Designing a minibinder for a Pseudoalteromonas YacL family protein

This site on a YacL family protein from Pseudoalteromonas mixes acidic side chains with hydrophobic ones, across helices, strands and loops. A binder has to cover the greasy parts without stranding the charges, since taking water from a carboxylate is costly unless another partner replaces it.

Target sequence: MEYQFIRDPIAGLKVRISDEQALIARWLNEELDKSEVAELVARCHMMTKGQPAWVRLGNEIRFTLNADEALFEAHALFQEGDDISQYADDALELDDHGLVAGCGFEDFVALLMAWQAFIAGK

The starting design is an 89-residue minibinder that meets the target with two helices: SIEKIILAEIIREQIKALYKILKKLRERIEELKEAVAAGSAGSEEYKKEIEELEEIAKFYKPIFLALVRMYLRLKMRLRRAIEKARRAQ

The two are predicted to dock like this:
């Protein structure tokens, strides 16, 4: 997984990731504070196979974690009140980057720990 | 891996089929609402049919969204598996 940490003079501390993983970048940048990052790092270190998935509901992104992968899904995919024709078109197209993202567990932990160090000033 | 590719195609076809059903339901509901707005004879029967069709759509929408989520997860996992296999060569 390729990513770049950025110190933006206006927007502050940011991460950029590939288009396929844009939801992961958005989630780190907008939905997770320093204390939540620390708690999640601790959770990852205690994660074992066979445990049920852990779910965190953010503002716009649903995060699901187990010992195999980290999964990021737009909340819009769980809401029944919207026009669903757009989701069908987006889901059936190759460009579904705004709806789902994910990575293997080890890649996620590495990214999360690197992000933790970056936002702490290291 | 071939099993997941076959499953993805099955889910894709189910999404397409269910989308057609939901589209037809929406079109019929819109047609009936226009007839009610025009003051057509039998407006009360049309209103009752609208309610019935909206309940059917309410039943199918969560199923459709679940299929979309399953398909998106499967596509993402297949892309990851293909990339991992490519790097191992």
């Amino acid at each position: 997984m390729e990513y770049q940490f950025i110190r933006d003079p206006i927007a502050g501390l940011k991460v950029r990731i590939s288009d396929e993983q844009a939801l992961i970048a958005r989630w780190l940048n907008e939905e997770l504070d320093k204390s939540e990052v620390a708690e999640l790092v601790a959770r990852c270190h205690m994660m074992t196979k066979g445990q049920p998935a852990w779910v965190r509901l953010g503002n716009e992104i649903r995060f699901t974690l187990n010992a195999d992968e980290a999964l990021f899904e737009a909340h819009a995919l769980f809401q029944e009140g919207d026009d669903i024709s757009q989701y069908a078109d987006d889901a059936l197209e190759l460009d579904d980057h705004g709806l789902v993202a994910g990575c293997g567990f080890e890649d996620f932990v590495a990214l999360l720990m690197a992000w933790q160090a970056f936002i702490a000033g290291k | 891996s071939i099993e997941k590719i076959i499953l993805a195609e099955i889910i894709r076809e189910q999404i397409k089929a269910l989308y057609k059903i939901l589209k037809k339901l929406r079109e019929r509901i819109e047609e009936l609402k226009e007839a009610v707005a025009a003051g057509s004879a039998g407006s009360e029967e049309y209103k009752k049919e609208i309610e019935e069709l909206e309940e059917i759509a309410k039943f199918y929408k969560p199923i459709f969204l679940a299929l979309v989520r399953m398909y998106l997860r499967l596509k993402m996992r297949l892309r990851r598996a293909i990339e991992k296999a490519r790097r191992a060569q």

All structures and binding changes here are computed, not measured in the lab. Substitutions are always in the binder, and each candidate is compared with the parent sequence, the best design up to that point.

1. The verdict on L22D with L65D is a large predicted loss. In the parent, L22 on helix 1 rests against target I84, and L65 on helix 2 against target L77 and E80. The candidate has no reliable modelled arrangement on the target. Putting carboxylates in hydrophobic contacts near acidic residues is a plausible cause, though neither substitution is tested alone.

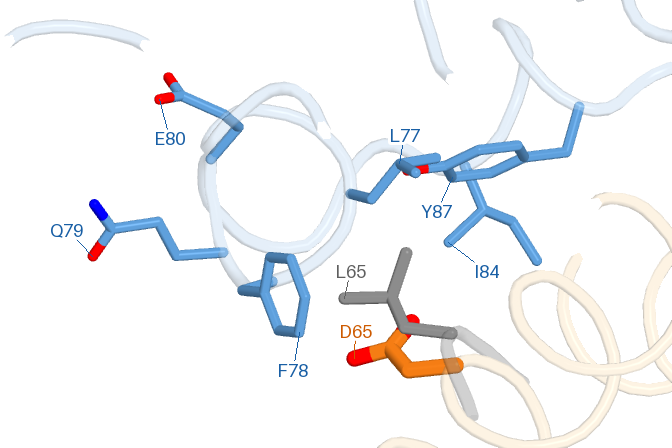
L65D near target L77, E80, I84 and Y87, with the old side chain gray, the new one orange and target residues blue. In every panel, a dashed line is a polar contact in that particular model; the text goes by what most predictions agree on, which may be fewer bonds.

2. K16S with L65E is expected to lower affinity sharply. Binder K16 only grazes target L92, whereas L65 is settled against the target, and again no dependable complex emerges. Glutamate is longer than aspartate but would bring the same charge toward target E80. That casts suspicion on position 65, without clearing K16S.

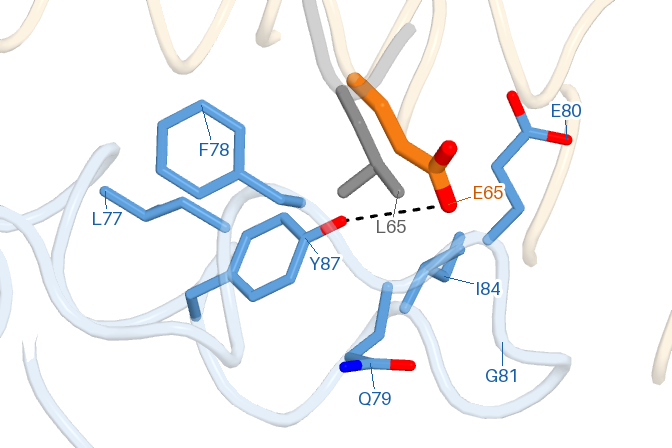
L65E beside target L77, E80, I84 and Y87.

3. Our model suggests that K61M with R80K hinders recognition. On helix 2, methionine turns a faint contact with target E80 into packing against E80 and I84, while binder P62 loses E80. Lysine at 80 hydrogen-bonds to the target's G102 backbone but gives up arginine's salt bridge to E69 and contact with C103. The new contacts apparently fail to repay the losses, and either substitution could be responsible.

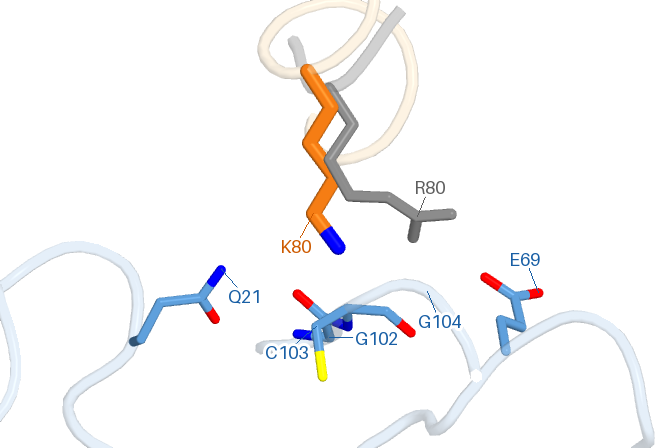
R80K with target E69, G102 and C103.

4. When introduced into this binder, R69K severely impairs predicted binding. Arginine here on helix 2 lies against target L77 and F78 and hydrogen-bonds to the L77 backbone. Lysine keeps the charge and the packing but loses that bond, and binder P62 and Y71 lose contacts with target E80 and L92, respectively. The reach and bonding geometry of the guanidinium group seem to matter beyond its charge.

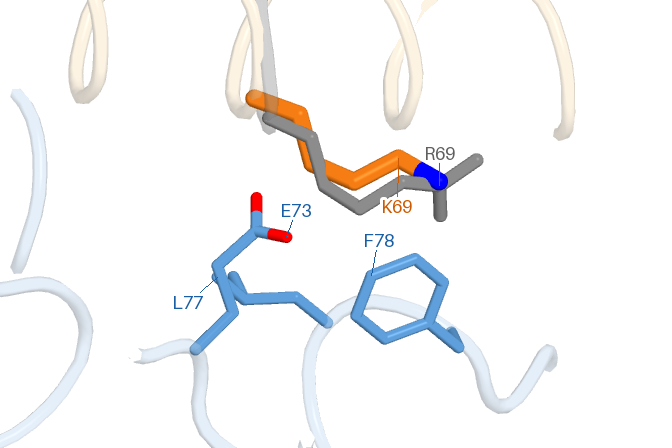
R69K with target E73, L77 and F78.

5. If R26K and R69Y are made, the binder is predicted to bind far worse. The parent's R26, on helix 1, forms a salt bridge with target D83, but the candidate cannot be placed with confidence. A rigid tyrosine ring may be unable to reproduce the backbone bond of binder R69, although the share due to R26K is unknown.

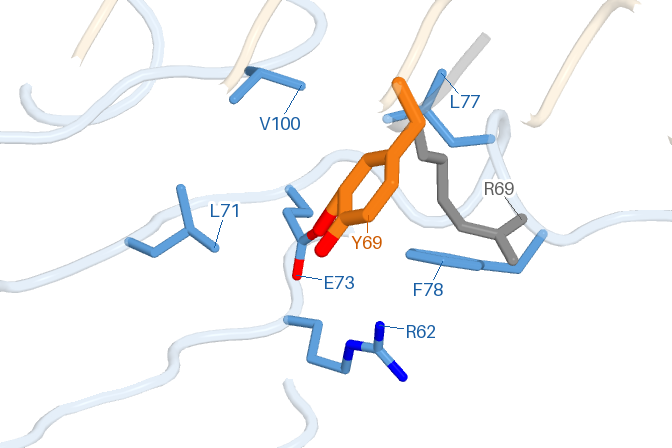
R69Y among target E73, L77, F78 and V100.

6. The computed verdict on R12Q is little change. Glutamine on helix 1 still leans on target L92 but drops arginine's hydrogen bond to that residue's backbone. In this parent, the bond and the charge appear dispensable, so backbone hydrogen bonds are not all equally valuable.

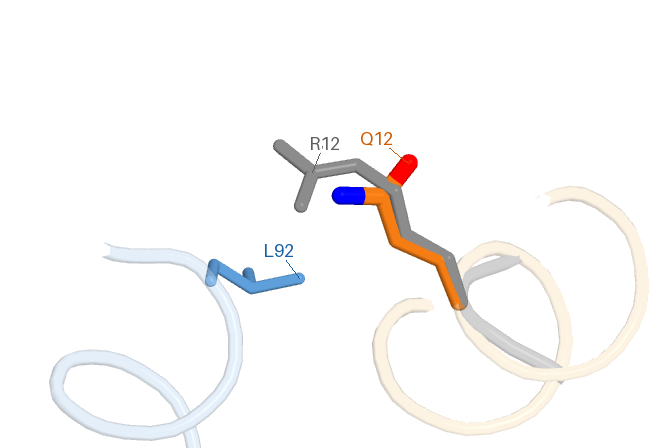
R12Q next to target L92.

7. E51A with R69T is expected to lower affinity greatly. Binder position 51, on helix 2, has no lasting target contact either way. Short threonine at 69 only brushes target E73 and L77, losing the backbone bond and the F78 contact, and binder Y71 leaves target L92. R69T is the likelier cause, though an indirect effect of E51A remains possible.

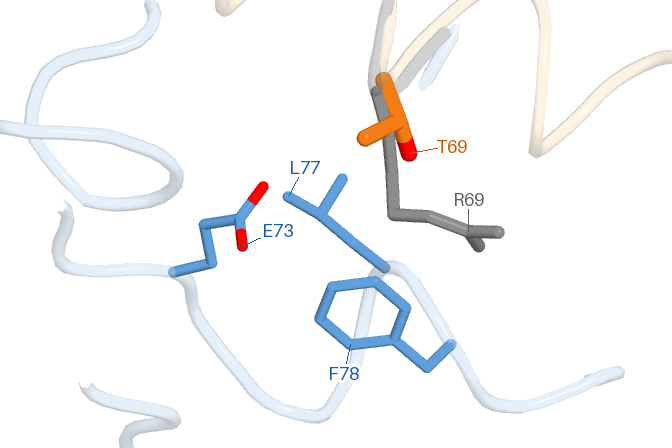
R69T facing target E73, L77 and F78.

8. Our model suggests that R69P hinders recognition, though less severely than R69K. Proline keeps target F78 but loses L77, and the interface shifts. Binder K61 bonds to the target's G81 backbone and binder F64 and V68 meet target Y87, while binder R12, Y19 and P62 lose packing contacts. Those gains may soften the blow, which is surprising for a residue that usually disrupts helices.

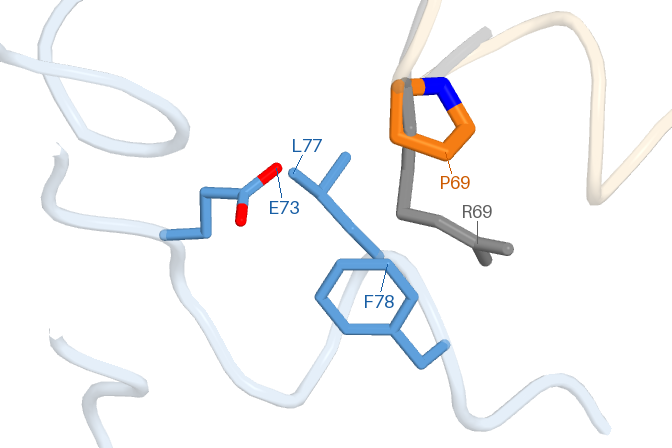
R69P with target E73, L77 and F78.

9. When introduced into this binder, R26Q improves predicted binding. The salt bridge to target D83 disappears, and glutamine merely skims target D82. Elsewhere on helix 1, R12 trades packing against target L92 for salt bridges with D89 and E93, and K16 reaches target D89. Binder F64 and Y71 lose target A88 and A91, respectively. Releasing the D83 link may let the helix settle more favorably. R26Q joins the parent sequence.

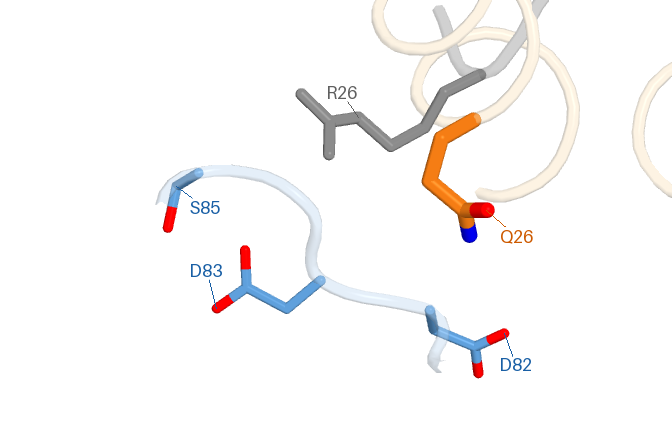
R26Q near target D82, D83 and S85.

10. If R77Q is made, the binder is predicted to bind worse. Arginine on helix 2 pairs with E69 on a target strand, which neutral glutamine hardly reaches. Binder R80 also loses its packing against that glutamate, and binder M76 exchanges target V100 for L71. Unlike the bridge to D83, this charge pair appears worth keeping.

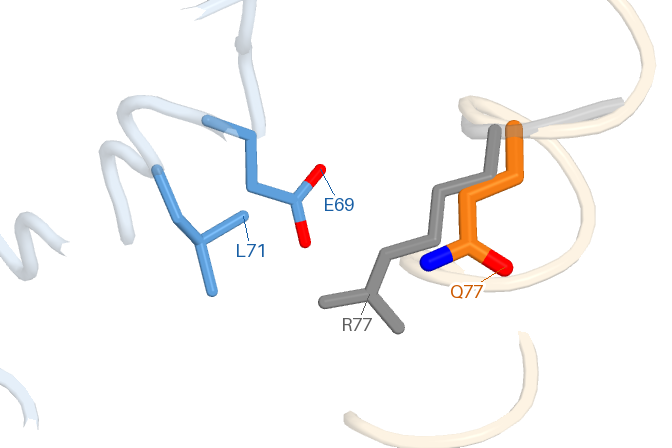
R77Q with target E69 and L71.

11. The predicted verdict on Y19K is detrimental. In the current parent, this helix 1 tyrosine covers target I84, S85, Y87 and A88. Lysine swaps that coverage for a salt bridge to target D89. Binder R12 loses its bridges to target D89 and E93 and returns to L92, and binder K16 loses D89 too. The patch seems to prefer a broad ring to another positive charge.

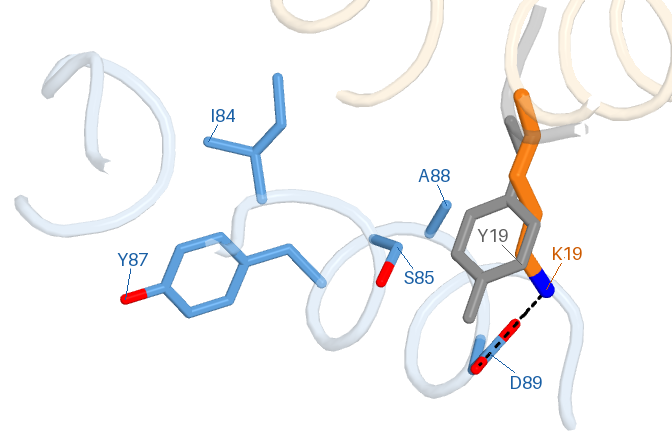
Y19K beside target I84, S85, Y87, A88 and D89.

12. Y19W with R80W is expected to raise affinity. Binder W19 retains target I84, S85 and A88 and adds a hydrogen bond to the I84 backbone. Binder W80 abandons target E69 and spreads over M1, C103, G104 and D107, while binder R87 gains a salt bridge to D107. Binder K61 loses target E80 and D82, and binder L65 loses target L77. Large indole rings plausibly suit both patches, but their contributions cannot be separated. Both substitutions join R26Q in the parent sequence.

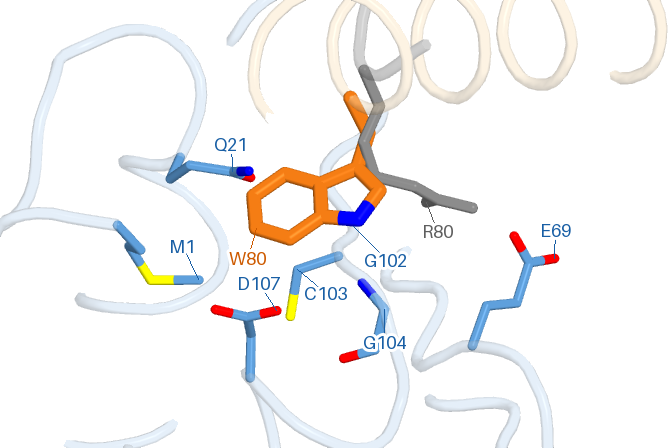
R80W with target M1, E69, C103, G104 and D107.

13. Our model suggests that M76I hinders recognition. Both side chains, on helix 2, lie along target V100, A101 and G102, and binder R77 even gains packing against target E69. The contacts do not explain the loss. Flexible methionine may simply fit this strand better than branched isoleucine.

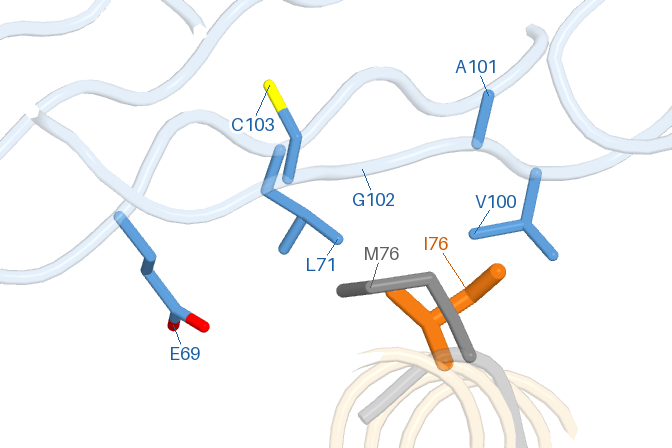
M76I against target V100, A101 and G102.

14. When introduced into this binder, R79H has essentially no effect on predicted binding. The helix 2 salt bridge to target D96 gives way to a glancing contact with target E20. Binder K75 also pairs with D96, which may make the arginine redundant. The parent keeps R79.

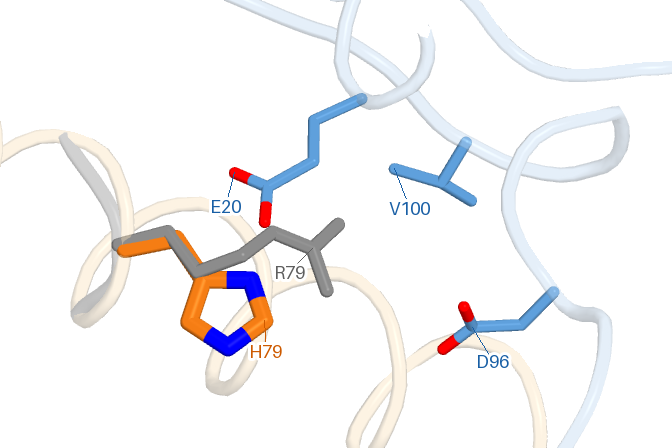
R79H with target E20, D96 and V100.

15. If R69T is made on its own, the binder is predicted to bind far worse. Threonine makes only fleeting contact with target E73, L77 and F78 and lacks the backbone bond. New packing between binder I15 and target L92 does not compensate. In this parent, R69T causes a large loss without E51A.

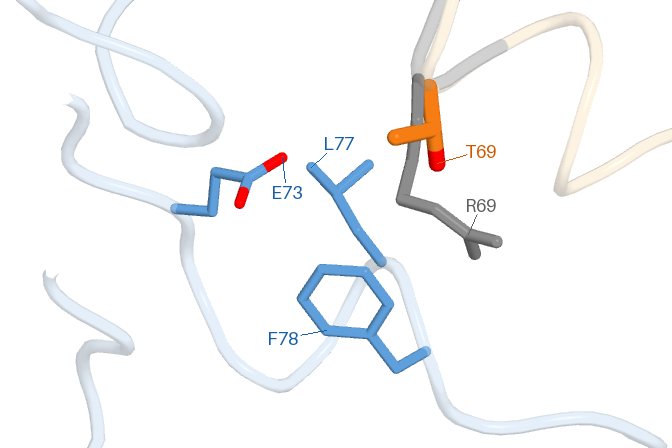
R69T beside target E73, L77 and F78.

16. The verdict on I15R with M76R is a steep predicted decline. On helix 1, arginine at 15 firms up a marginal contact with target L92 and bonds to the target's Y87 backbone. Arginine at 76 keeps only A101 of the target's V100–G102 stretch. Binder W19 loses its backbone bond, and binder L72 loses target L92. A charge may sit poorly on that nonpolar strand, but either substitution could contribute.

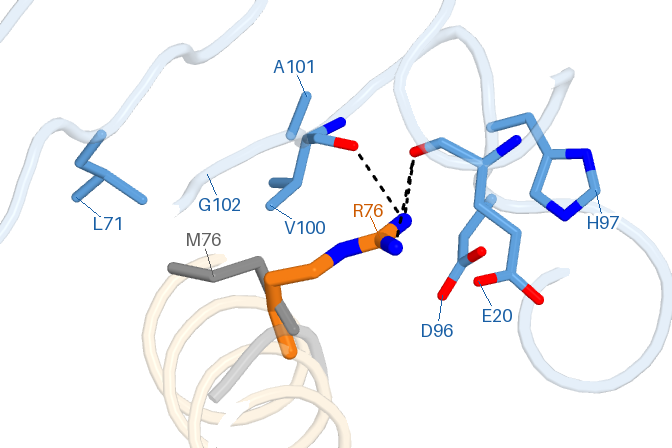
M76R near target D96, V100, A101 and G102.

The best design overall is candidate 12, which carries Y19W, R26Q and R80W. It is predicted to bind far better than the start, with a confidently modelled interface: SIEKIILAEIIREQIKALWKILKKLQERIEELKEAVAAGSAGSEEYKKEIEELEEIAKFYKPIFLALVRMYLRLKMRLRWAIEKARRAQ

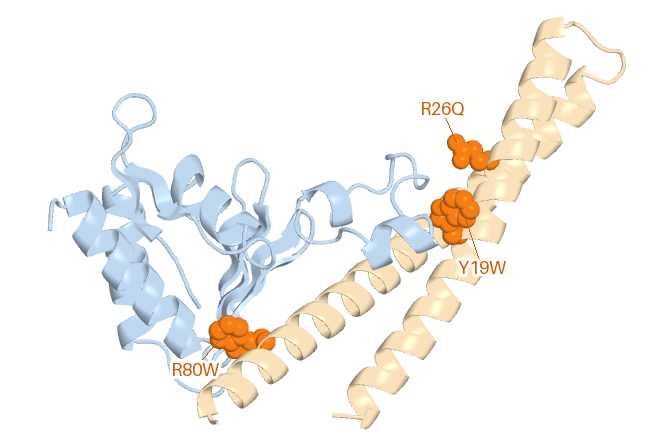
The whole final complex, with the target pale blue, the binder pale orange and side chains that differ from the start as orange spheres.

The predictions favor arginine at binder position 69 most clearly. It lies against target L77 and F78 while bonding to the L77 backbone, and no replacement tried matches it. They also favor methionine at 76 along target V100–G102 and arginine at 77 opposite target E69. Tryptophans at 19 and 80 are favored as a pair, covering the target's I84–A88 patch and the region around C103, respectively. Binder L22, F64, L65, V68 and L72 supply further hydrophobic contacts, though none is tested alone.

Positive charge helps selectively in these models. Neutral glutamine beats arginine at binder position 26, and the arginine at 79 is replaceable. So is the one at 12 in the starting design, although it later pairs with target D89 and E93. The predictions argue against lysine at 19, isoleucine at 76 and any of the tested changes at 69. Less certainly, because those substitutions came in pairs, they argue against acids at 22 and 65 and arginine at 76.